Reshaping a Nanobody Interface Against a LytTR Family Protein

The target is a LytTR family DNA-binding domain-containing protein from Lactobacillus delbrueckii, or possibly one domain of it: MGDQSCIYTADQKVISSEPLKYWEKQLDSALFGRVSRQYIVAYQHISDLKHNQLYLAGLKQPIQLPRRQVKAVEAAWLDYLRFYAQPL

The starting binder was a nanobody of 123 residues: QVQLVETGGGLVQAGGSLRLSCAASGSTVSDYSFGWFRQAPGKEREFVATIKRGDDSTYYADSVKGRFTISRDNGKNMVYLQMHSLKPEDTAIYYCAAVEFLGYRSAEGYNYWGQGTQVTVSS

Predicted starting complex, target first:
């Protein structure tokens, strides 16, 4: 088994024996995004994006984004909020 | 590192069709998200379409939805933009772009770009 992968949930990080590209194919790309070599994130858990760092609800440490990914992640997150999030 | 070369541009009558091709070399195309962007003279580069790595989901600008289709052929390392019902306002240089992760509809999210191919739609 080569690389481990991390999938972020509402309140914890899940470690899987499957590589991230496997999970990328299984997860709905409208709800989840591959934001770096190391991370796939669920848009519903993003709490903030600033200074190239992505903050997730339930995690104290932000994810450092590659500088060029910031605008793409922001756009995908805002589209998620617009079309998929239904608060109340 | 991936290198991108667009082909298939040209002059076409309004209502016509064209297929743009983007040949990717130096890497496996399935490892990338791809986008098509266009730029008319004096205007900012505009998002046209994207195909995401992983599940190959696609997104389109409202101005081309229903008329344009982005696709990829991983076996040939090719990305395509099939354009139908072309209008004079589709006249622009069309660029293929790629990124290893999420590119989506932001030009700043893509780090590899082709040289562009001219599409001219006459009325």
């Amino acid at each position: 088994m080569g690389d481990q992968s991390c999938i972020y949930t509402a309140d914890q990080k899940v470690i899987s024996s499957e590589p991230l590209k496997y999970w990328e194919k299984q997860l709905d790309s409208a709800l989840f995004g591959r934001v770096s070599r190391q991370y796939i994130v669920a848009y519903q858990h993003i709490s903030d994006l600033k200074h190239n760092q992505l903050y997730l609800a339930g995690l104290k440490q932000p994810i450092q984004l590659p500088r060029r990914q910031v605008k793409a992640v922001e756009a995908a997150w805002l589209d998620y909020l617009r079309f998929y999030a239904q608060p109340l | 590192q991936v290198q991108l070369v667009e082909t298939g541009g040209g002059l076409v009558q309004a209502g016509g069709s064209l297929r743009l091709s983007c040949a990717a070399s130096g890497s496996t195309v399935s490892d990338y998200s791809f986008g098509w962007f266009r730029q008319a003279p004096g205007k900012e580069r505009e998002f046209v379409a994207t195909i995401k790595r992983g599940d190959d989901s696609t997104y389109y600008a409202d101005s081309v939805k229903g008329r344009f289709t982005i696709s990829r052929d991983n076996g040939k390392n090719m990305v395509y933009l099939q354009m139908h019902s072309l209008k004079p306002e589709d006249t622009a240089i069309y660029y293929c772009a790629a990124v290893e992760f999420l590119g989506y509809r932001s030009a700043e999210g893509y780090n590899y770009w082709g040289q562009g191919t001219q599409v001219t739609v006459s009325s």

Residues are numbered sequentially along each chain, not by an antibody scheme. All structures and binding outcomes here are computed predictions, and none comes from an assay.

The site spanned the target's helical E24, the loop containing S29, a strand from G33 to S36 with R37 just beyond, and helical residues from R68 to Y84. The nanobody's CDR2 met E24 and S29, while its CDR3 lay against the strand and the later helical stretch. Every swap below is in the binder, and the partners it touches belong to the target.

The first candidate was L102->Y in CDR3. The leucine rested against the target's A72 and V73, and its backbone hydrogen-bonded to Q69. The candidate was predicted to bind worse than the start. No reliable pose emerged, perhaps because a long, polar-tipped ring fits poorly against these small nonpolar residues.

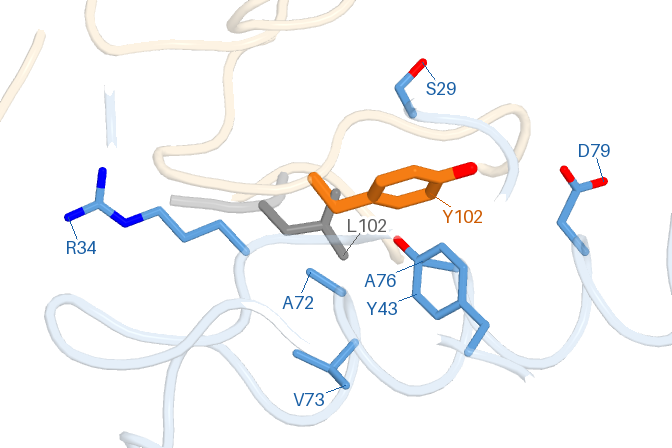
L102->Y near target A72, V73 and A76, with the old side chain gray, the new one orange and target residues blue. These views use one predicted model apiece and draw its polar contacts as dashes; the text goes by what most predictions agree on, which may be fewer bonds.

S106->D + N111->Q altered CDR3 residues that leaned on the target's K71 and R68, respectively. Predicted binding was essentially unchanged. Both replacements kept those partners, and binder Y104 also reached A72. The aspartate formed no salt bridge with K71, so its charge apparently added little.

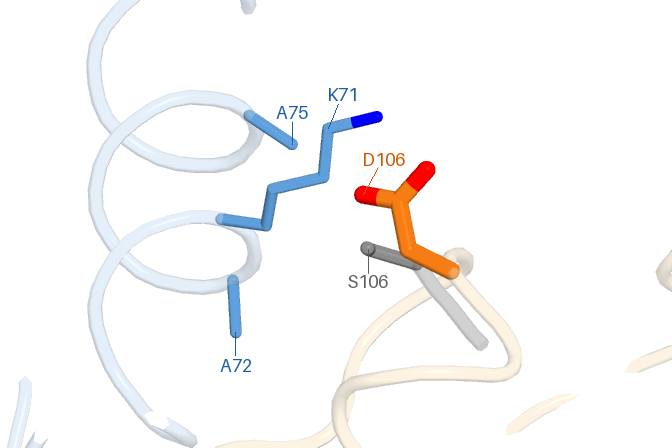
S106->D beside target K71, A72 and A75.

Y59->M + R105->H replaced a CDR2 tyrosine with no consistent partner and a CDR3 arginine that formed a salt bridge with target D79. The modelled interface was about as good as before. M59 only grazed D79, and H105 had no lasting contact. Binder K52 and Y104 lost hydrogen bonds, but binder E100 paired with target R37, which may have offset the losses.

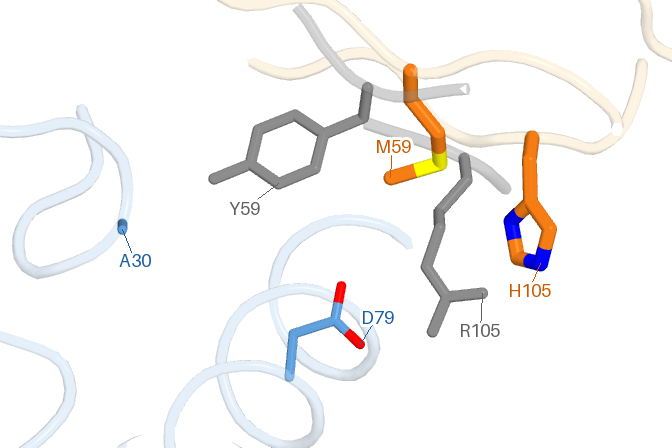
Y59->M + R105->H with target A30 and D79.

G109->R added a long, charged side chain where a CDR3 glycine brushed the target's R68 and Q69. This was a poorer predicted binder, and it could not be placed with confidence. Crowding, or repulsion from target R68 and K71, could account for that.

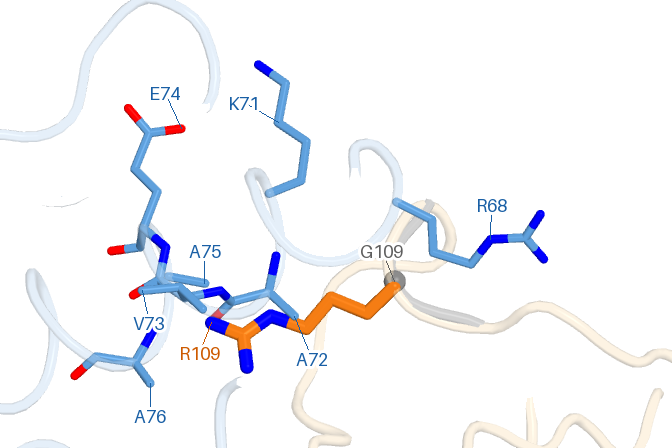
G109->R, overlaid on the earlier design's pose, near target R68, K71 and A72.

D55->L + Y104->K touched both loops. In CDR2, D55 hydrogen-bonded to target S29, though it sat near the like charge of D28. In CDR3, Y104 lay across A75, A76 and D79 and hydrogen-bonded to the last. The pair was predicted to weaken binding and gave no dependable pose. Leucine cannot make the aspartate's side-chain bonds, and lysine lacks a flat ring, so either could have been responsible.

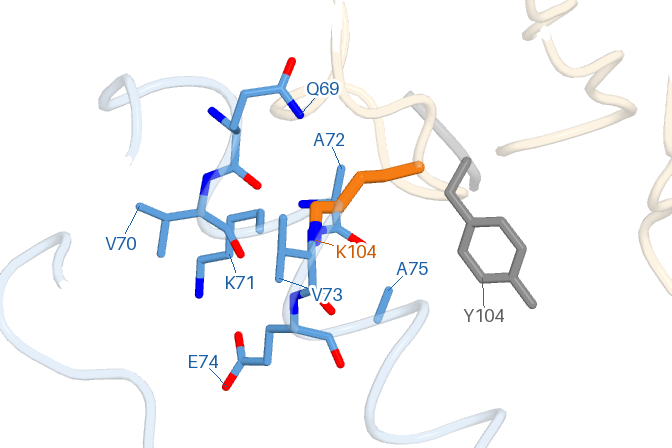
Y104->K, overlaid on the earlier design's pose, near target K71, A72 and A75.

Y104->F removed only the hydroxyl from that tyrosine, and with it the means to hydrogen-bond to target D79. The modelled interface improved, and this became the best design so far. F104 still lay against D79. Elsewhere, binder E100 paired with R37, F101 made a backbone bond to Q69 and L102 reached G33, while CDR2 lost its bonds to the S29 backbone. The hydroxyl was evidently dispensable, and removing it may have let CDR3 settle differently.

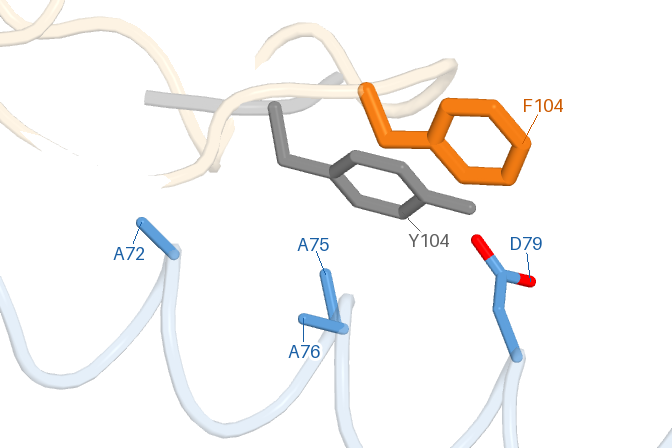
Y104->F against target A72, A75, A76 and D79.

F101->W + N111->Q was built on that design. In CDR3, F101 covered the target's R34 through R37 and Q69, while N111 rested on R68 and hydrogen-bonded to its backbone. The candidate was predicted to bind much more tightly and became the best design so far, now carrying three swaps. W101 covered the same residues with a broader ring, and Q111 kept the R68 bond while also bonding to Q69. CDR2 regained the S29 backbone, although the E100 salt bridge disappeared. Greater ring area and longer polar reach may both have helped. The glutamine had made no evident difference alongside S106->D, but neither swap was tested alone.

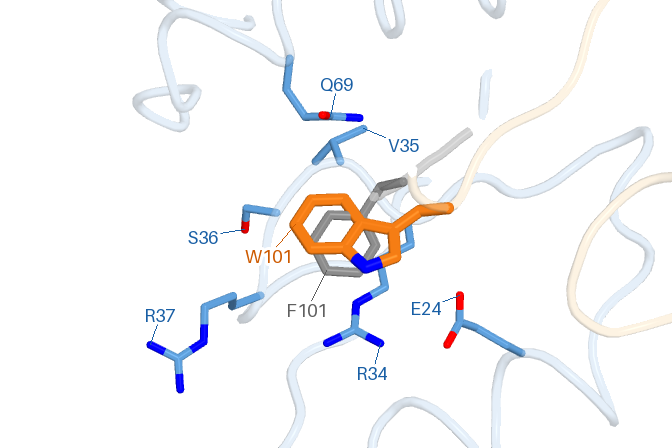
F101->W against target R34, V35, S36, R37 and Q69.

Q111->W put a bulky ring in place of the glutamine bonded to target R68 and Q69. The modelled interface deteriorated sharply, leaving no credible pose. This position probably suits a slender amide, which can both donate and accept hydrogen bonds.

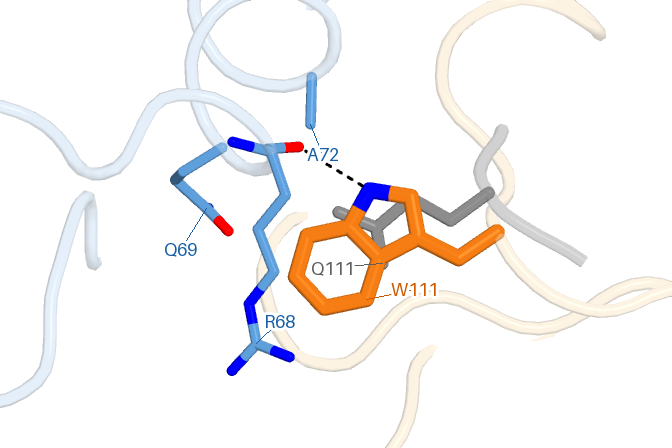
Q111->W near target R68, Q69 and A72.

K52->D + D55->L changed two CDR2 residues that hydrogen-bonded to target S29. The result was a far poorer predicted binder with no settled pose. Both original side chains were gone from the S29 loop, and the new aspartate may have been repelled by target D28, but the effects cannot be separated.

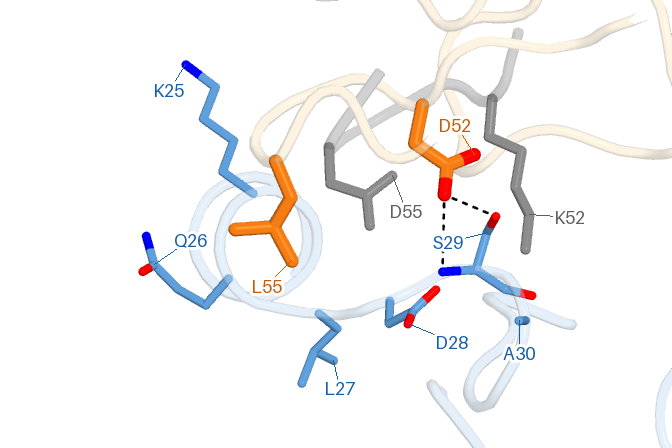
K52->D + D55->L beside target D28, S29 and A30.

D55->E lengthened the acidic residue that bonded to target S29 and its backbone. Predicted binding held roughly steady, and the aspartate stayed. E55 kept a bond to S29 but not to the backbone, and binder S57 lost its own S29 bond. Moving the charge away from target D28 may have compensated.

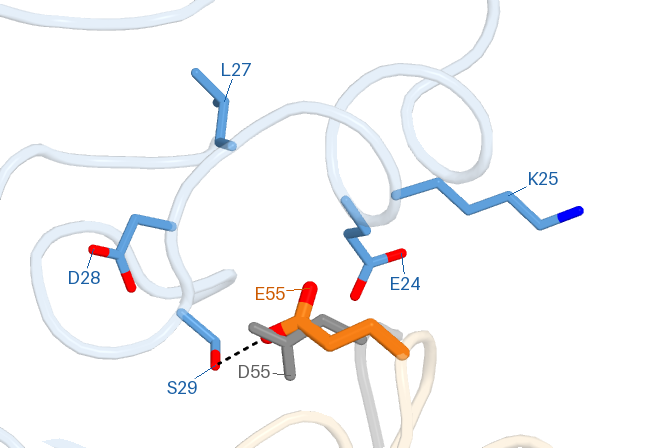
D55->E beside target D28 and S29.

Y59->K + R105->M replaced residues that had more partners in the best design so far than at the start. Y59 now lay against target Y84 and hydrogen-bonded to it. R105 held D79 by a salt bridge and a backbone bond, rested on F83 and bonded to Y84. The pair was predicted to bind far more weakly, and its pose was uncertain. Losing the ring and the arginine together probably undid the hold on this end of the site.

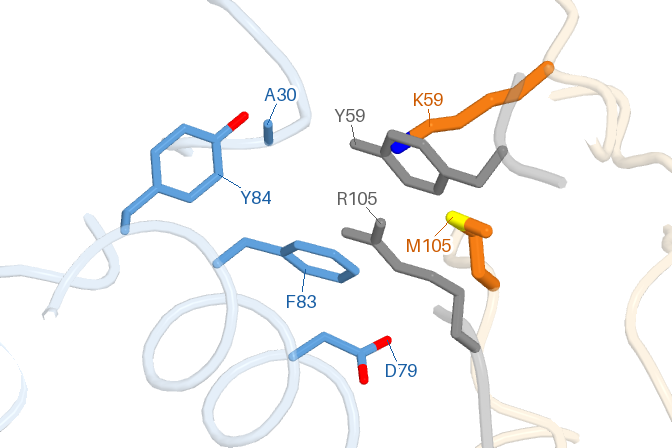
Y59->K + R105->M near target D79, F83 and Y84.

F104->L exchanged the ring, which by now spanned target A72, A75, A76 and D79, for a smaller branched group. The candidate was predicted to bind worse. L104 still touched the alanines but no longer D79, and CDR2 lost its bonds to the S29 backbone. Nonpolar character alone seemed insufficient without the ring's reach.

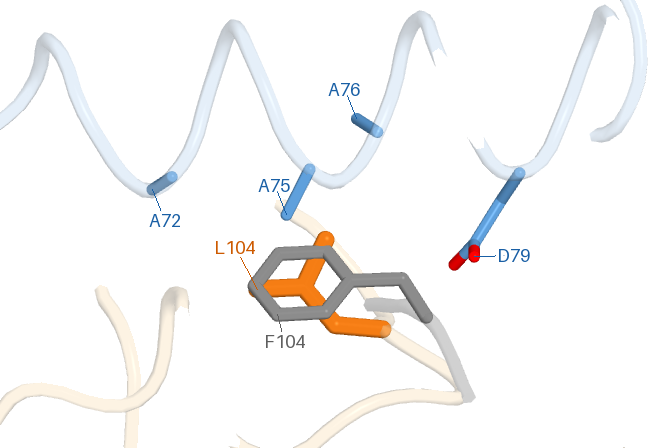
F104->L against target A72, A75, A76 and D79.

R105->H, this time alone, replaced the arginine that engaged target D79, F83 and Y84. The modelled interface deteriorated. H105 hydrogen-bonded to D79 and touched F83, but the salt bridge and the Y84 bond were gone. The same swap may have been tolerated earlier, alongside Y59->M, because the arginine then had only D79 to lose.

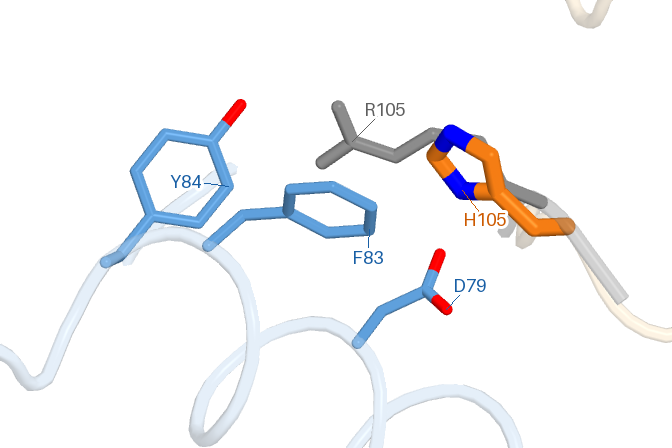
R105->H with target D79, F83 and Y84.

R105->Y offered the same target residues a larger ring. It too was predicted to weaken binding. Y105 kept the backbone bond to D79 and lay against D79 and F83, but neither it nor binder Y59 bonded to Y84. Like histidine, tyrosine apparently could not replace a long, positively charged side chain.

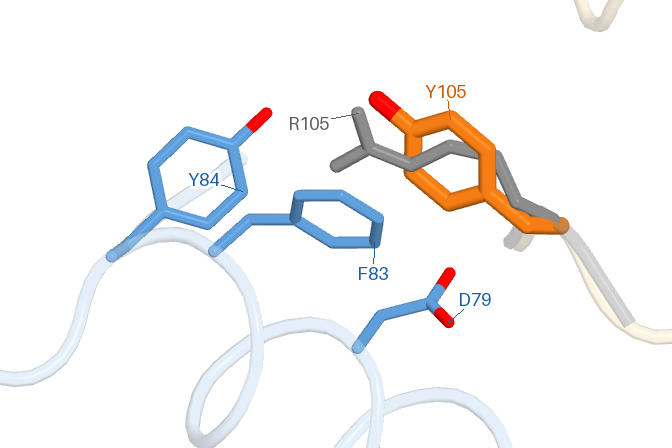
R105->Y with target D79, F83 and Y84.

W101->Y + L102->I changed the tryptophan covering target R34 through R37 and Q69, and the leucine nestled against G33, A72, V73 and A76. This was a poorer predicted binder. Y101 lost V35 and Q69, while I102 traded A72 for R34. The smaller ring or the altered branching could each have loosened the fit.

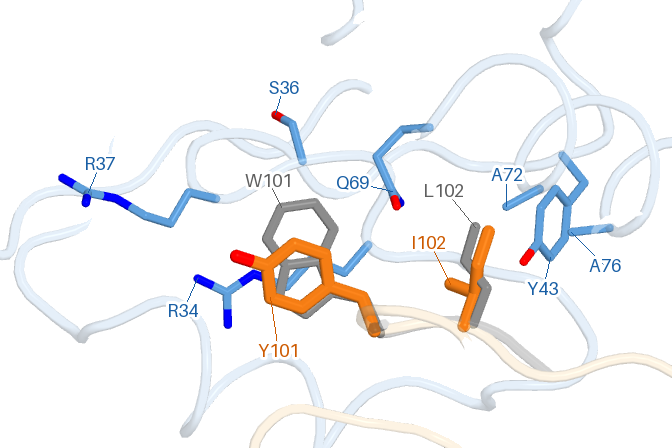
W101->Y + L102->I among target R34, S36, R37, Q69, A72 and A76.

K52->H + E100->N replaced the lysine bonded to the target's S29 backbone and a CDR3 glutamate whose own backbone bonded to Q69. The candidate was predicted to bind much worse, with no trustworthy pose. Histidine may have been too short for the lysine's role. Asparagine could in principle keep a backbone bond, so the contacts do not explain any part it played.

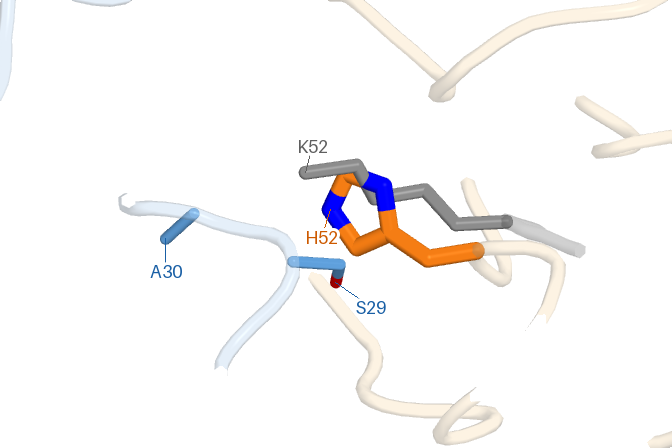
K52->H beside target S29 and A30.

K52->V + G54->D changed that lysine again, along with a CDR2 glycine that skimmed target E24 and K25. The modelled interface deteriorated greatly, and no convincing pose was found. Valine has no side-chain donor for S29, and aspartate might have strained the loop or repelled E24.

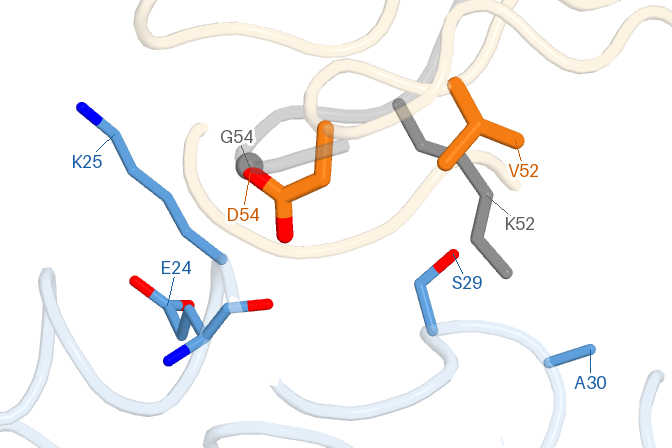
K52->V + G54->D near target E24, K25, S29 and A30.

W101->R + G109->M replaced the tryptophan on the target's strand and the glycine that now lightly touched K71, A72 and A75. The pair was predicted to weaken binding severely and yielded no reliable pose. Arginine would bring a positive charge between target R34 and R37, and methionine could crowd the helix, as arginine may have done at 109.

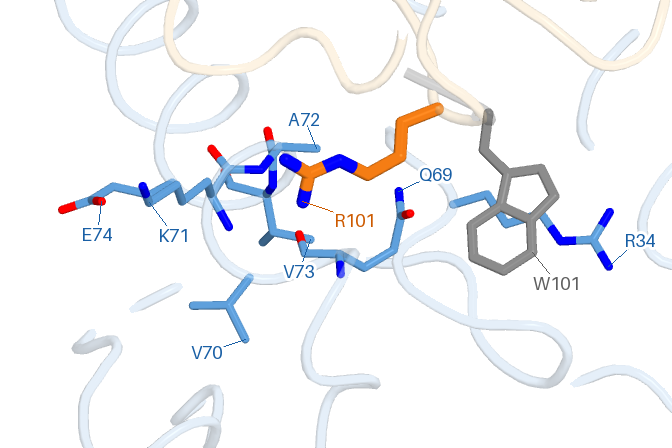
W101->R, overlaid on the earlier design's pose, near target R34, Q69 and A72.

The best design overall carried F101->W + Y104->F + N111->Q. It was a far better predicted binder than the start, and its interface was modelled with confidence. Its sequence was: QVQLVETGGGLVQAGGSLRLSCAASGSTVSDYSFGWFRQAPGKEREFVATIKRGDDSTYYADSVKGRFTISRDNGKNMVYLQMHSLKPEDTAIYYCAAVEWLGFRSAEGYQYWGQGTQVTVSS

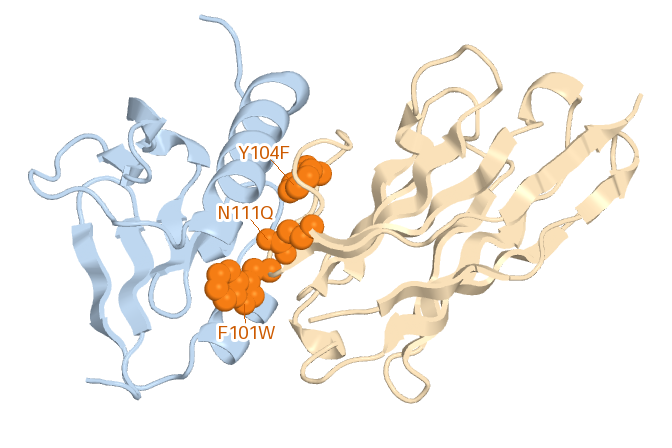
The whole final complex, with the target pale blue, the binder pale orange and the side chains that differ from the start as orange spheres.

Against this target, the predictions favor a nonpolar CDR3 core flanked by polar contacts. The core wants a broad ring, tryptophan, at binder position 101 over the target's R34 to R37, leucine at 102 against G33, A72, V73 and A76, and phenylalanine at 104 along the alanine-rich helix face. Around it, they favor arginine at 105 for target D79, F83 and Y84, tyrosine at 59 for Y84, and glutamine at 111 for R68 and Q69. In CDR2, R53 pairs with target E24, and the S29 loop appears to suit lysine at 52 and either acidic residue at 55, although changes at 52 and leucine at 55 were tested only in pairs.

The predictions argue against bulky rings at 102 or 111, a smaller side chain at 104 and rings in place of R105. Large side chains at 109 and added positive charge near the target's arginines also appear best avoided.